User: The target is EsaM, from Pseudomonadota.

Target sequence: MDLQWQRQTELWLRLMGASPQPSANSLTLNRGRDRVFLEQDQGRARLTLARSLPVPQRQPTLLRLLQLLQPEAGGGIPLRTWLAGDALWISAAAPPDSGAEQWTELARRQRRLLDRVMENPNENGQ

Starting minibinder: MKKETKEFIKKALEKNGESALRDYLYQLKSLEEMLEDEELSEEDKEKVREFIEVTKQAIKEAEQ

All structures and binding outcomes here are computed, and none has been measured experimentally.

Should the binder mutation Q27D be adopted or avoided?

Reply: Avoided, as predicted binding drops. Gln27, on the binder's second helix, lies against the target's Arg80 and Thr81 and hydrogen-bonds to the Thr81 backbone. With aspartate, the binder cannot be placed reliably. The shorter side chain lacks an amide donor, which may cost it that bond. The starting design remains the running best.

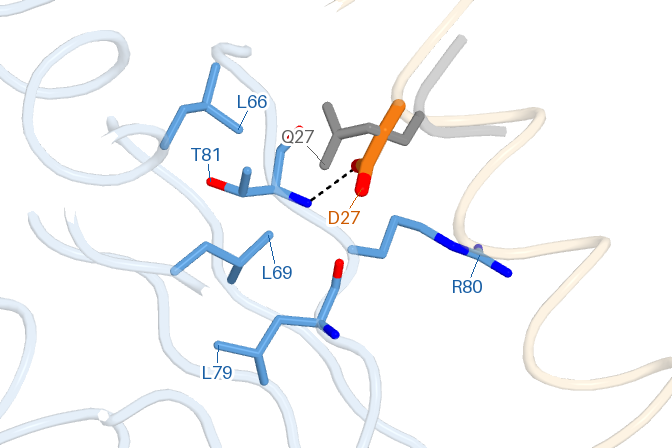
Q27D, with the old side chain in gray, the new one in orange, and target residues including Leu66, Arg80 and Thr81 in blue. The close-ups each come from a single predicted structure, whose polar contacts are dashed; some don't hold up in repeat predictions, and the text doesn't count them.

User: Up, down, or flat: binding after A20L?

Reply: Flat, in the prediction. Ala20 on the second helix only grazes the target's Pro78, whereas leucine rests against its Arg80, and binder Ser19 gains a hydrogen bond to target Asp41. These contacts bring no clear benefit, so alanine stays.

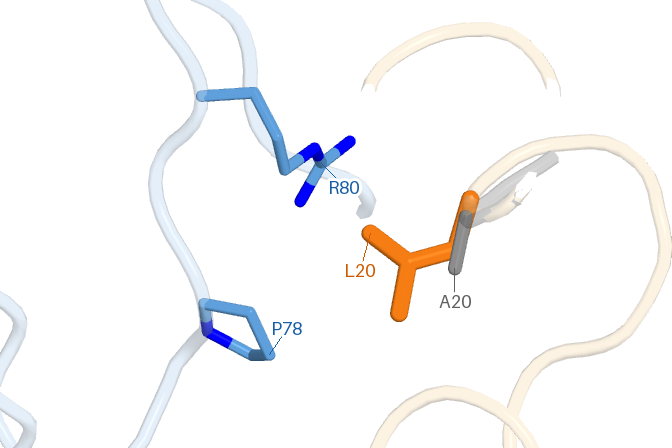
A20L beside target Pro78 and Arg80, with the old binder laid onto the new pose.

User: Does Y26L weaken or strengthen the binder's grip?

Reply: Neither; the modelled grip is essentially unchanged. Tyrosine and leucine both meet the target's Arg80 from the second helix, suggesting that this contact needs no aromatic ring. Binder Phe51 also picks up target Gln70, but the mutation is not kept.

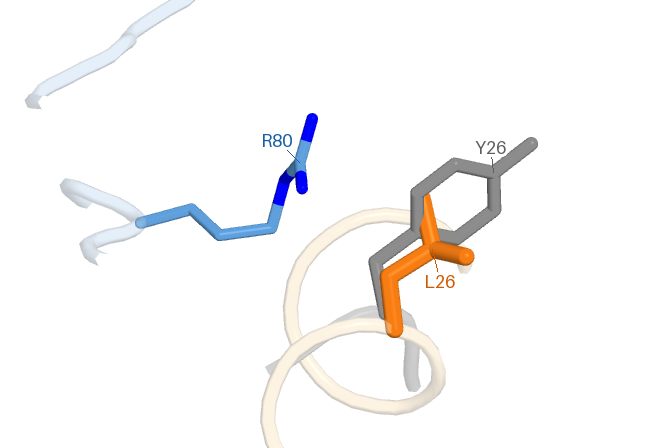
Y26L beside target Arg80.

User: Consider F8Y. Does it raise, lower, or preserve binding?

Reply: It raises predicted binding greatly. Phe8, on the first helix, leans on the target's Gln70. Tyrosine keeps that contact, reaches Pro71 and Pro78, and hydrogen-bonds to the backbone of Leu79. Its hydroxyl probably anchors the ring against this target loop.

Elsewhere, binder Asn16 gains a hydrogen bond to target Arg80, and binder Ser19 to target Asp41 and Arg46, although binder Gln27 stops resting on target Thr81. This candidate becomes the running best.

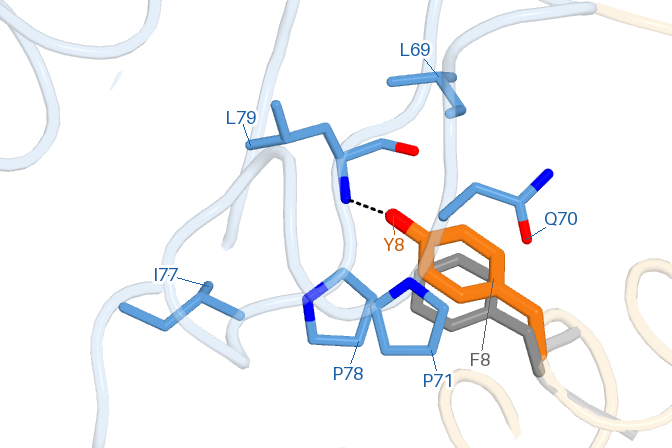
F8Y among target Gln70, Pro71, Pro78 and Leu79, with the old binder laid onto the new pose.

User: State whether R22K is favourable or unfavourable for binding.

Reply: Unfavourable, as computed. Arg22 on the second helix forms a salt bridge with the target's Asp41, despite the nearby positive charge of target Arg46. Lysine holds no lasting contact, so charge alone seems insufficient without arginine's reach and broad guanidinium group. Arg22 stays.

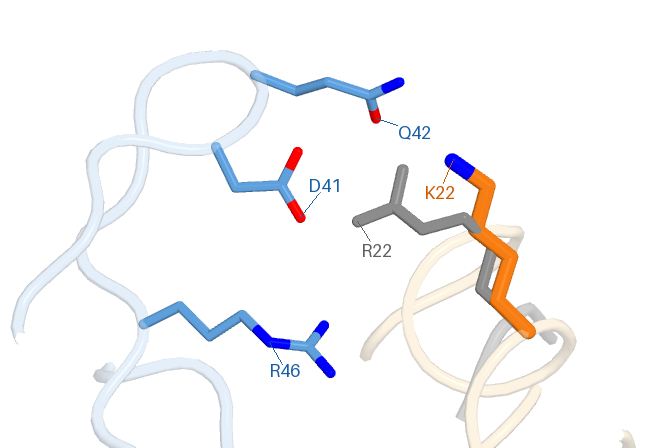
R22K near target Asp41, Gln42 and Arg46.

User: Should F51L be taken up or avoided?

Reply: Avoided, because binding is expected to fall. Phe51 on the third helix covers the target's Leu66 and Gln67, while leucine retains only Leu66. The smaller side chain probably spans too little of that target helix, and the running best is unchanged.

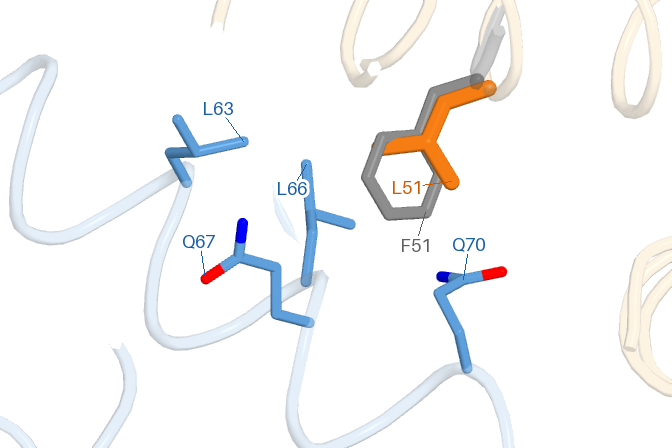
F51L facing target Leu63, Leu66, Gln67 and Gln70.

User: Is binding up, down, or flat after R22E?

Reply: Far down, by prediction, so the candidate is dropped. The salt bridge to target Asp41 disappears, and glutamate finds no stable partner, plausibly because the acids repel each other. Binder Asn16 also loses its hydrogen bond to target Arg80, and binder Val48 its contact with target Leu63.

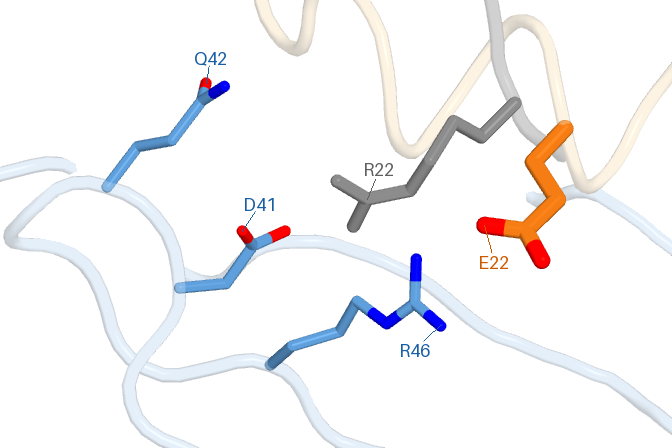
R22E near target Asp41, Gln42 and Arg46.

User: Do Y8A and Q27E together weaken or strengthen the grip?

Reply: They weaken the predicted grip severely. In the running best, Tyr8 holds the target's Gln70, Pro71, Pro78 and Leu79, while binder Gln27 touches target Leu66. This candidate has no dependable bound arrangement. Removing the ring or putting a charge near leucine could each hurt, but their effects cannot be separated. Neither is kept.

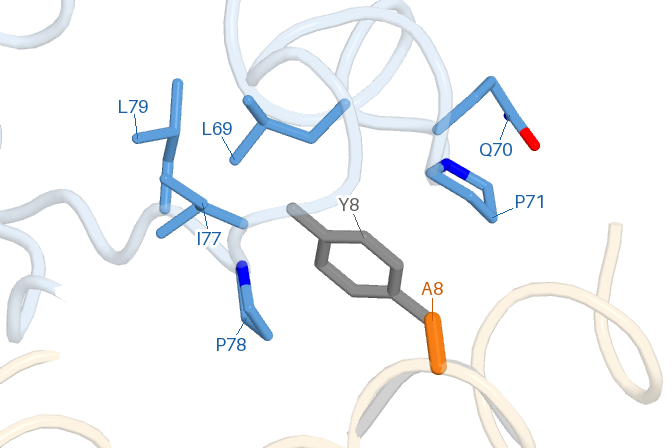
Y8A near target Gln70, Pro71, Pro78 and Leu79, with the candidate laid onto the earlier pose.

User: Consider S19T with F51M. Does the pair raise, lower, or preserve binding?

Reply: It lowers computed binding sharply. Ser19 on the second helix hydrogen-bonds to the target's Asp41 and Arg46; threonine keeps the Asp41 bond but merely rests against Arg46. Binder Met51 retains target Leu66 and loses Gln67, as leucine does. Binder Tyr8 also leaves target Gln70, and binder Asn16 switches from target Arg80 to Arg44. Either mutation could be responsible, and both are discarded.

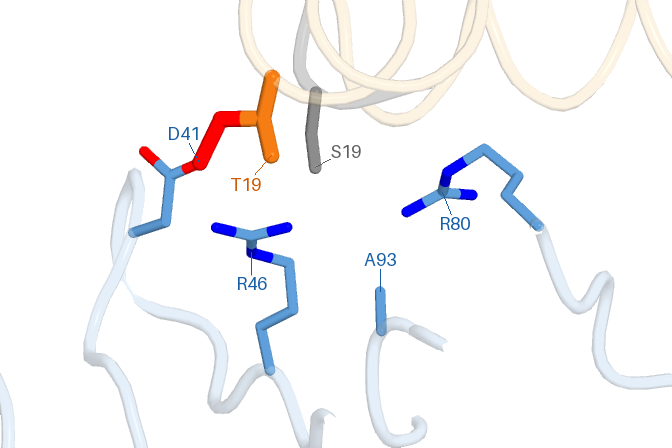
S19T among target Asp41, Arg46, Arg80 and Ala93.

User: Is M34L favourable or unfavourable?

Reply: Strongly unfavourable in the prediction. Met34, on the second helix, nestles against the target's Gln59, Leu62 and Leu63. With leucine, no trustworthy placement emerges. Methionine's long, flexible chain may fit where a branched one cannot, and it stays.

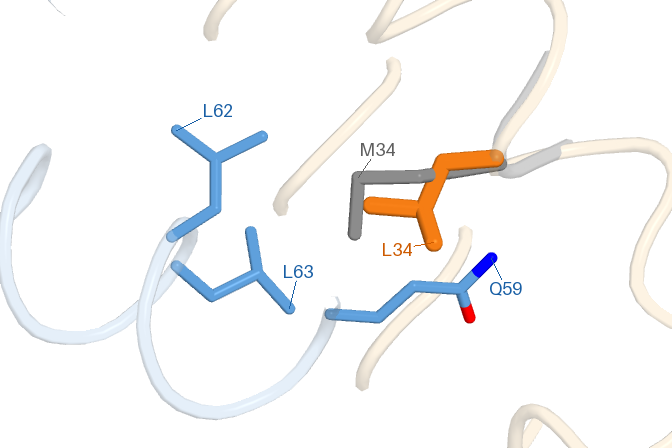
M34L near target Gln59, Leu62 and Leu63, with the candidate laid onto the earlier pose.

User: Should Y8I plus D23E be adopted or avoided?

Reply: Avoided, as modelled binding falls steeply. Asp23 on the second helix forms salt bridges with the target's Arg46 and Arg80 and lies against its Trp82. Glutamate lengthens that side chain, while isoleucine removes the ring and hydroxyl of binder Tyr8. The resulting pose is too uncertain to read, and neither mutation can be blamed alone.

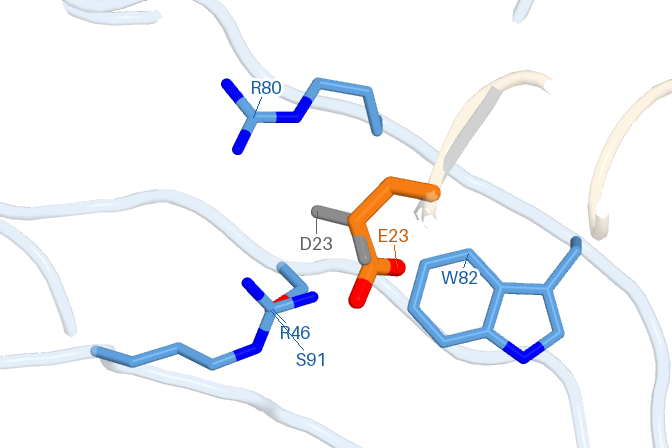
D23E near target Arg46, Arg80 and Trp82, with the candidate laid onto the earlier pose.

User: Up, down, or flat with Q27T?

Reply: Predicted binding is far down. Threonine trades glutamine's contact with target Leu66 for packing against Thr81 and hydrogen bonds to the Leu79 and Thr81 backbone. However, the binder shifts: its Tyr8 loses target Pro78 and the Leu79 bond, and its Lys15 backbone lets go of target Arg44. The new bonds seem to come at the expense of better ones, so Gln27 stays.

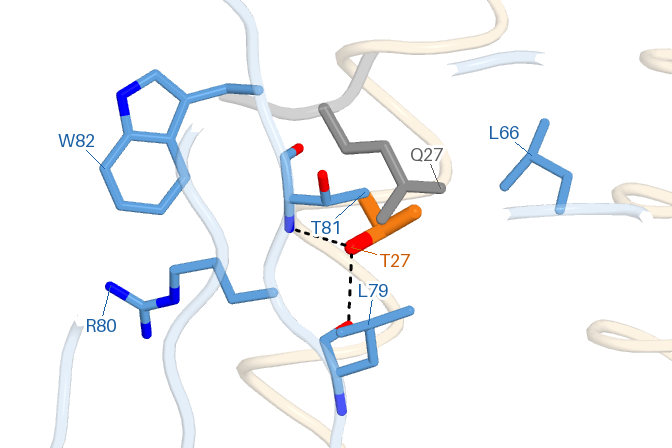
Q27T beside target Leu66, Leu79 and Thr81.

User: Does S30T strengthen or weaken the hold on the target?

Reply: It weakens the computed hold greatly. Ser30 on the second helix touches the target's Trp82 and hydrogen-bonds to the backbone of its Leu83. Threonine touches both but loses the bond, perhaps because its methyl group turns the hydroxyl away. The binder's Lys15, Asn16 and Ser19 also lose bonds to target Arg44, Arg80 and Asp41, respectively. New contacts elsewhere do not compensate, and serine stays.

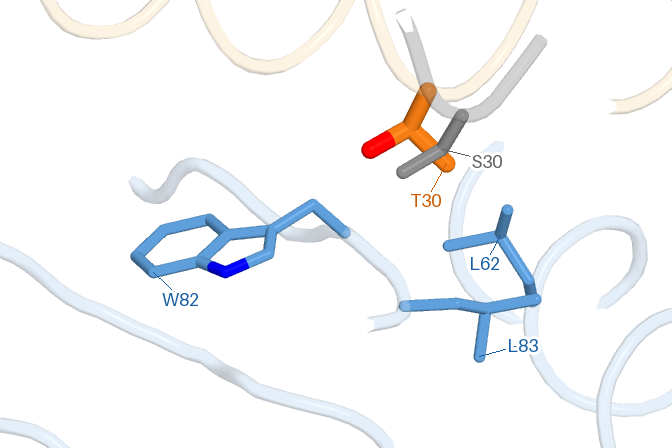
S30T beside target Leu62, Trp82 and Leu83.

User: Consider R22H. Is binding raised, lowered, or preserved?

Reply: Lowered, according to the prediction. Histidine gives up the salt bridge to target Asp41 and settles on nothing else. It is probably too short and too seldom charged to replace arginine, which is retained.

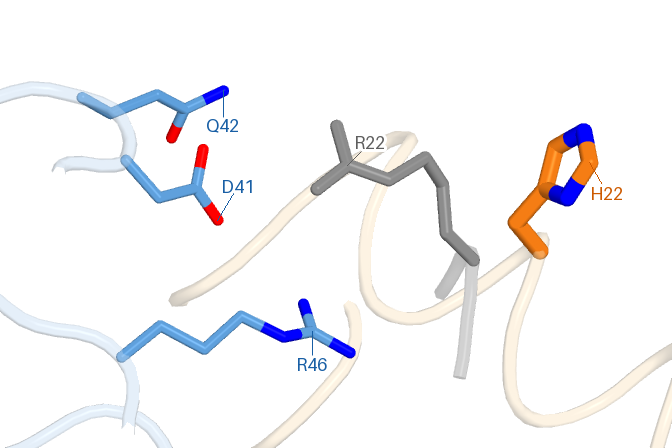
R22H near target Asp41, Gln42 and Arg46.

User: State whether T5R with E33S is favourable or unfavourable.

Reply: Favourable for predicted binding, and both mutations enter the running best. Beforehand, neither Thr5 on the first helix nor Glu33 on the second has a persistent target contact. Arg5 just brushes target Leu66, Ser33 still has no partner, and binder Val48 loses target Leu63. The contacts do not explain the gain, and neither mutation can be credited alone.

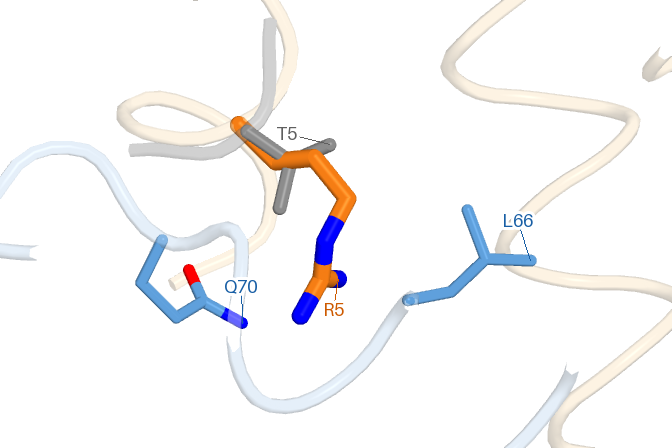
T5R near target Leu66 and Gln70.

User: Is A20E one to adopt or avoid?

Reply: One to avoid, since expected binding drops. Binder Ala20 now rests against target Arg80, and glutamate adds a salt bridge to it. Meanwhile, binder Asn16 moves from Arg80 to target Arg44, which loses its bond to the binder's Lys15 backbone. The added charge may compete with an existing network.

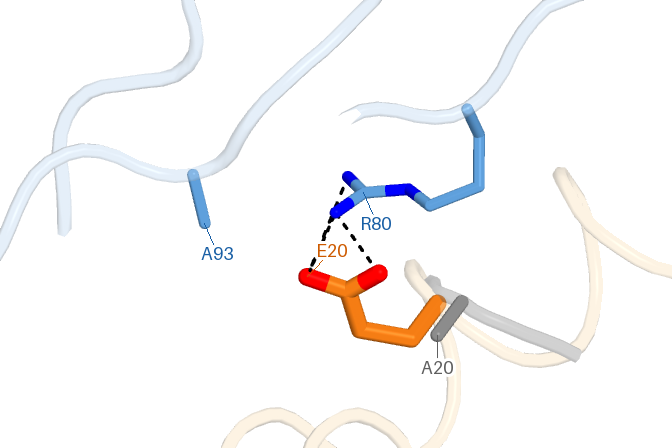
A20E beside target Arg80 and Ala93.

User: After S19V, is binding up, down, or flat?

Reply: Down, as modelled. Binder Ser19 hydrogen-bonds to target Arg46, whereas valine only skims the target's Arg44, Arg46 and Ala93. Among other rearrangements, binder Asn16 again swaps target Arg80 for Arg44, and binder Asp23 loses target Trp82. A small hydroxyl side chain seems to suit this polar spot, so serine stays.

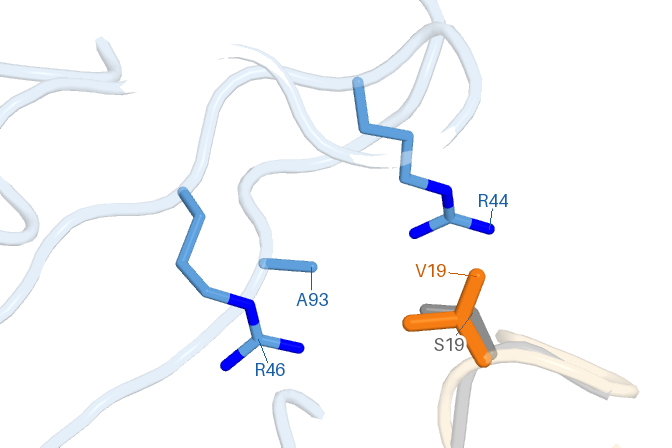
S19V near target Arg44, Arg46 and Ala93, with the old binder laid onto the new pose.

User: Does N16D weaken or strengthen the grip?

Reply: It strengthens the predicted grip. Asn16 on the first helix touches and hydrogen-bonds to target Arg80. Aspartate forms salt bridges with the target's Arg44 and Arg80 and also meets its Ala93. A negative charge on a side chain of similar size apparently engages both arginines, where asparagine alternates between them. Binder Asp37 also gains a hydrogen bond to target Gln59. This candidate becomes the running best.

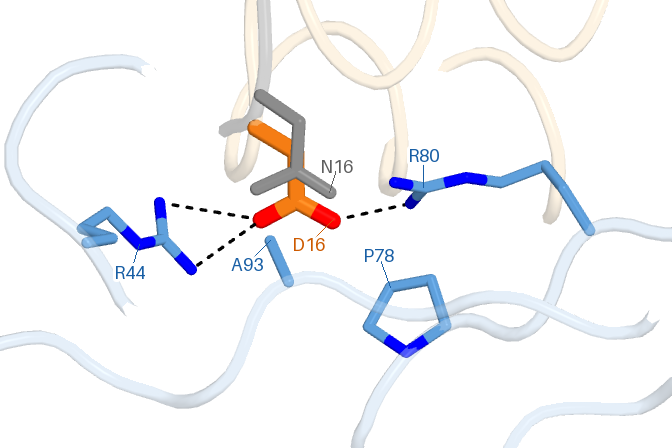
N16D among target Arg44, Pro78, Arg80 and Ala93.

User: Which design comes out best overall?

Reply: The one carrying T5R, F8Y, N16D and E33S. It is predicted to bind far better than the start, with a confidently modelled interface.

Final sequence: MKKERKEYIKKALEKDGESALRDYLYQLKSLESMLEDEELSEEDKEKVREFIEVTKQAIKEAEQ

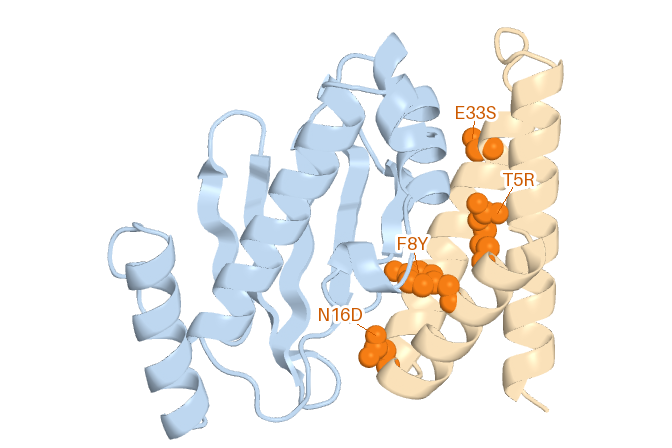
The whole final complex, with the target in pale blue, the binder in pale orange, and side chains that differ from the start as orange spheres.

User: What does this target want from a binder?

Reply: The predictions favor tyrosine at binder position 8, with its ring against the target's Gln70 and Pro71 and a hydrogen bond to the Leu79 backbone. They also favor aspartates at binder positions 16 and 23 facing the target's Arg44, Arg46 and Arg80, and arginine at 22 for target Asp41.

Among the binder's neutral polar residues, the preference is for serine at 19 beside target Asp41 and Arg46, glutamine at 27 for the target's Leu66 and Thr81 backbone, and serine at 30 for its Leu83 backbone. Flexible Met34 and aromatic Phe51 on the binder cover the target helix from Gln59 to Gln67. Binder positions 20 and 26 tolerate leucine, at least in the starting design, and Arg5 with Ser33 helps for reasons that remain unclear.

The predictions argue against branched side chains in place of the binder's Ser19 or Ser30, leucine at 34 or 51, shorter residues at 27, and lysine, histidine or glutamate at 22. They also disfavor glutamate at 20 despite its salt bridge, which suggests that a new contact must be weighed against those it displaces.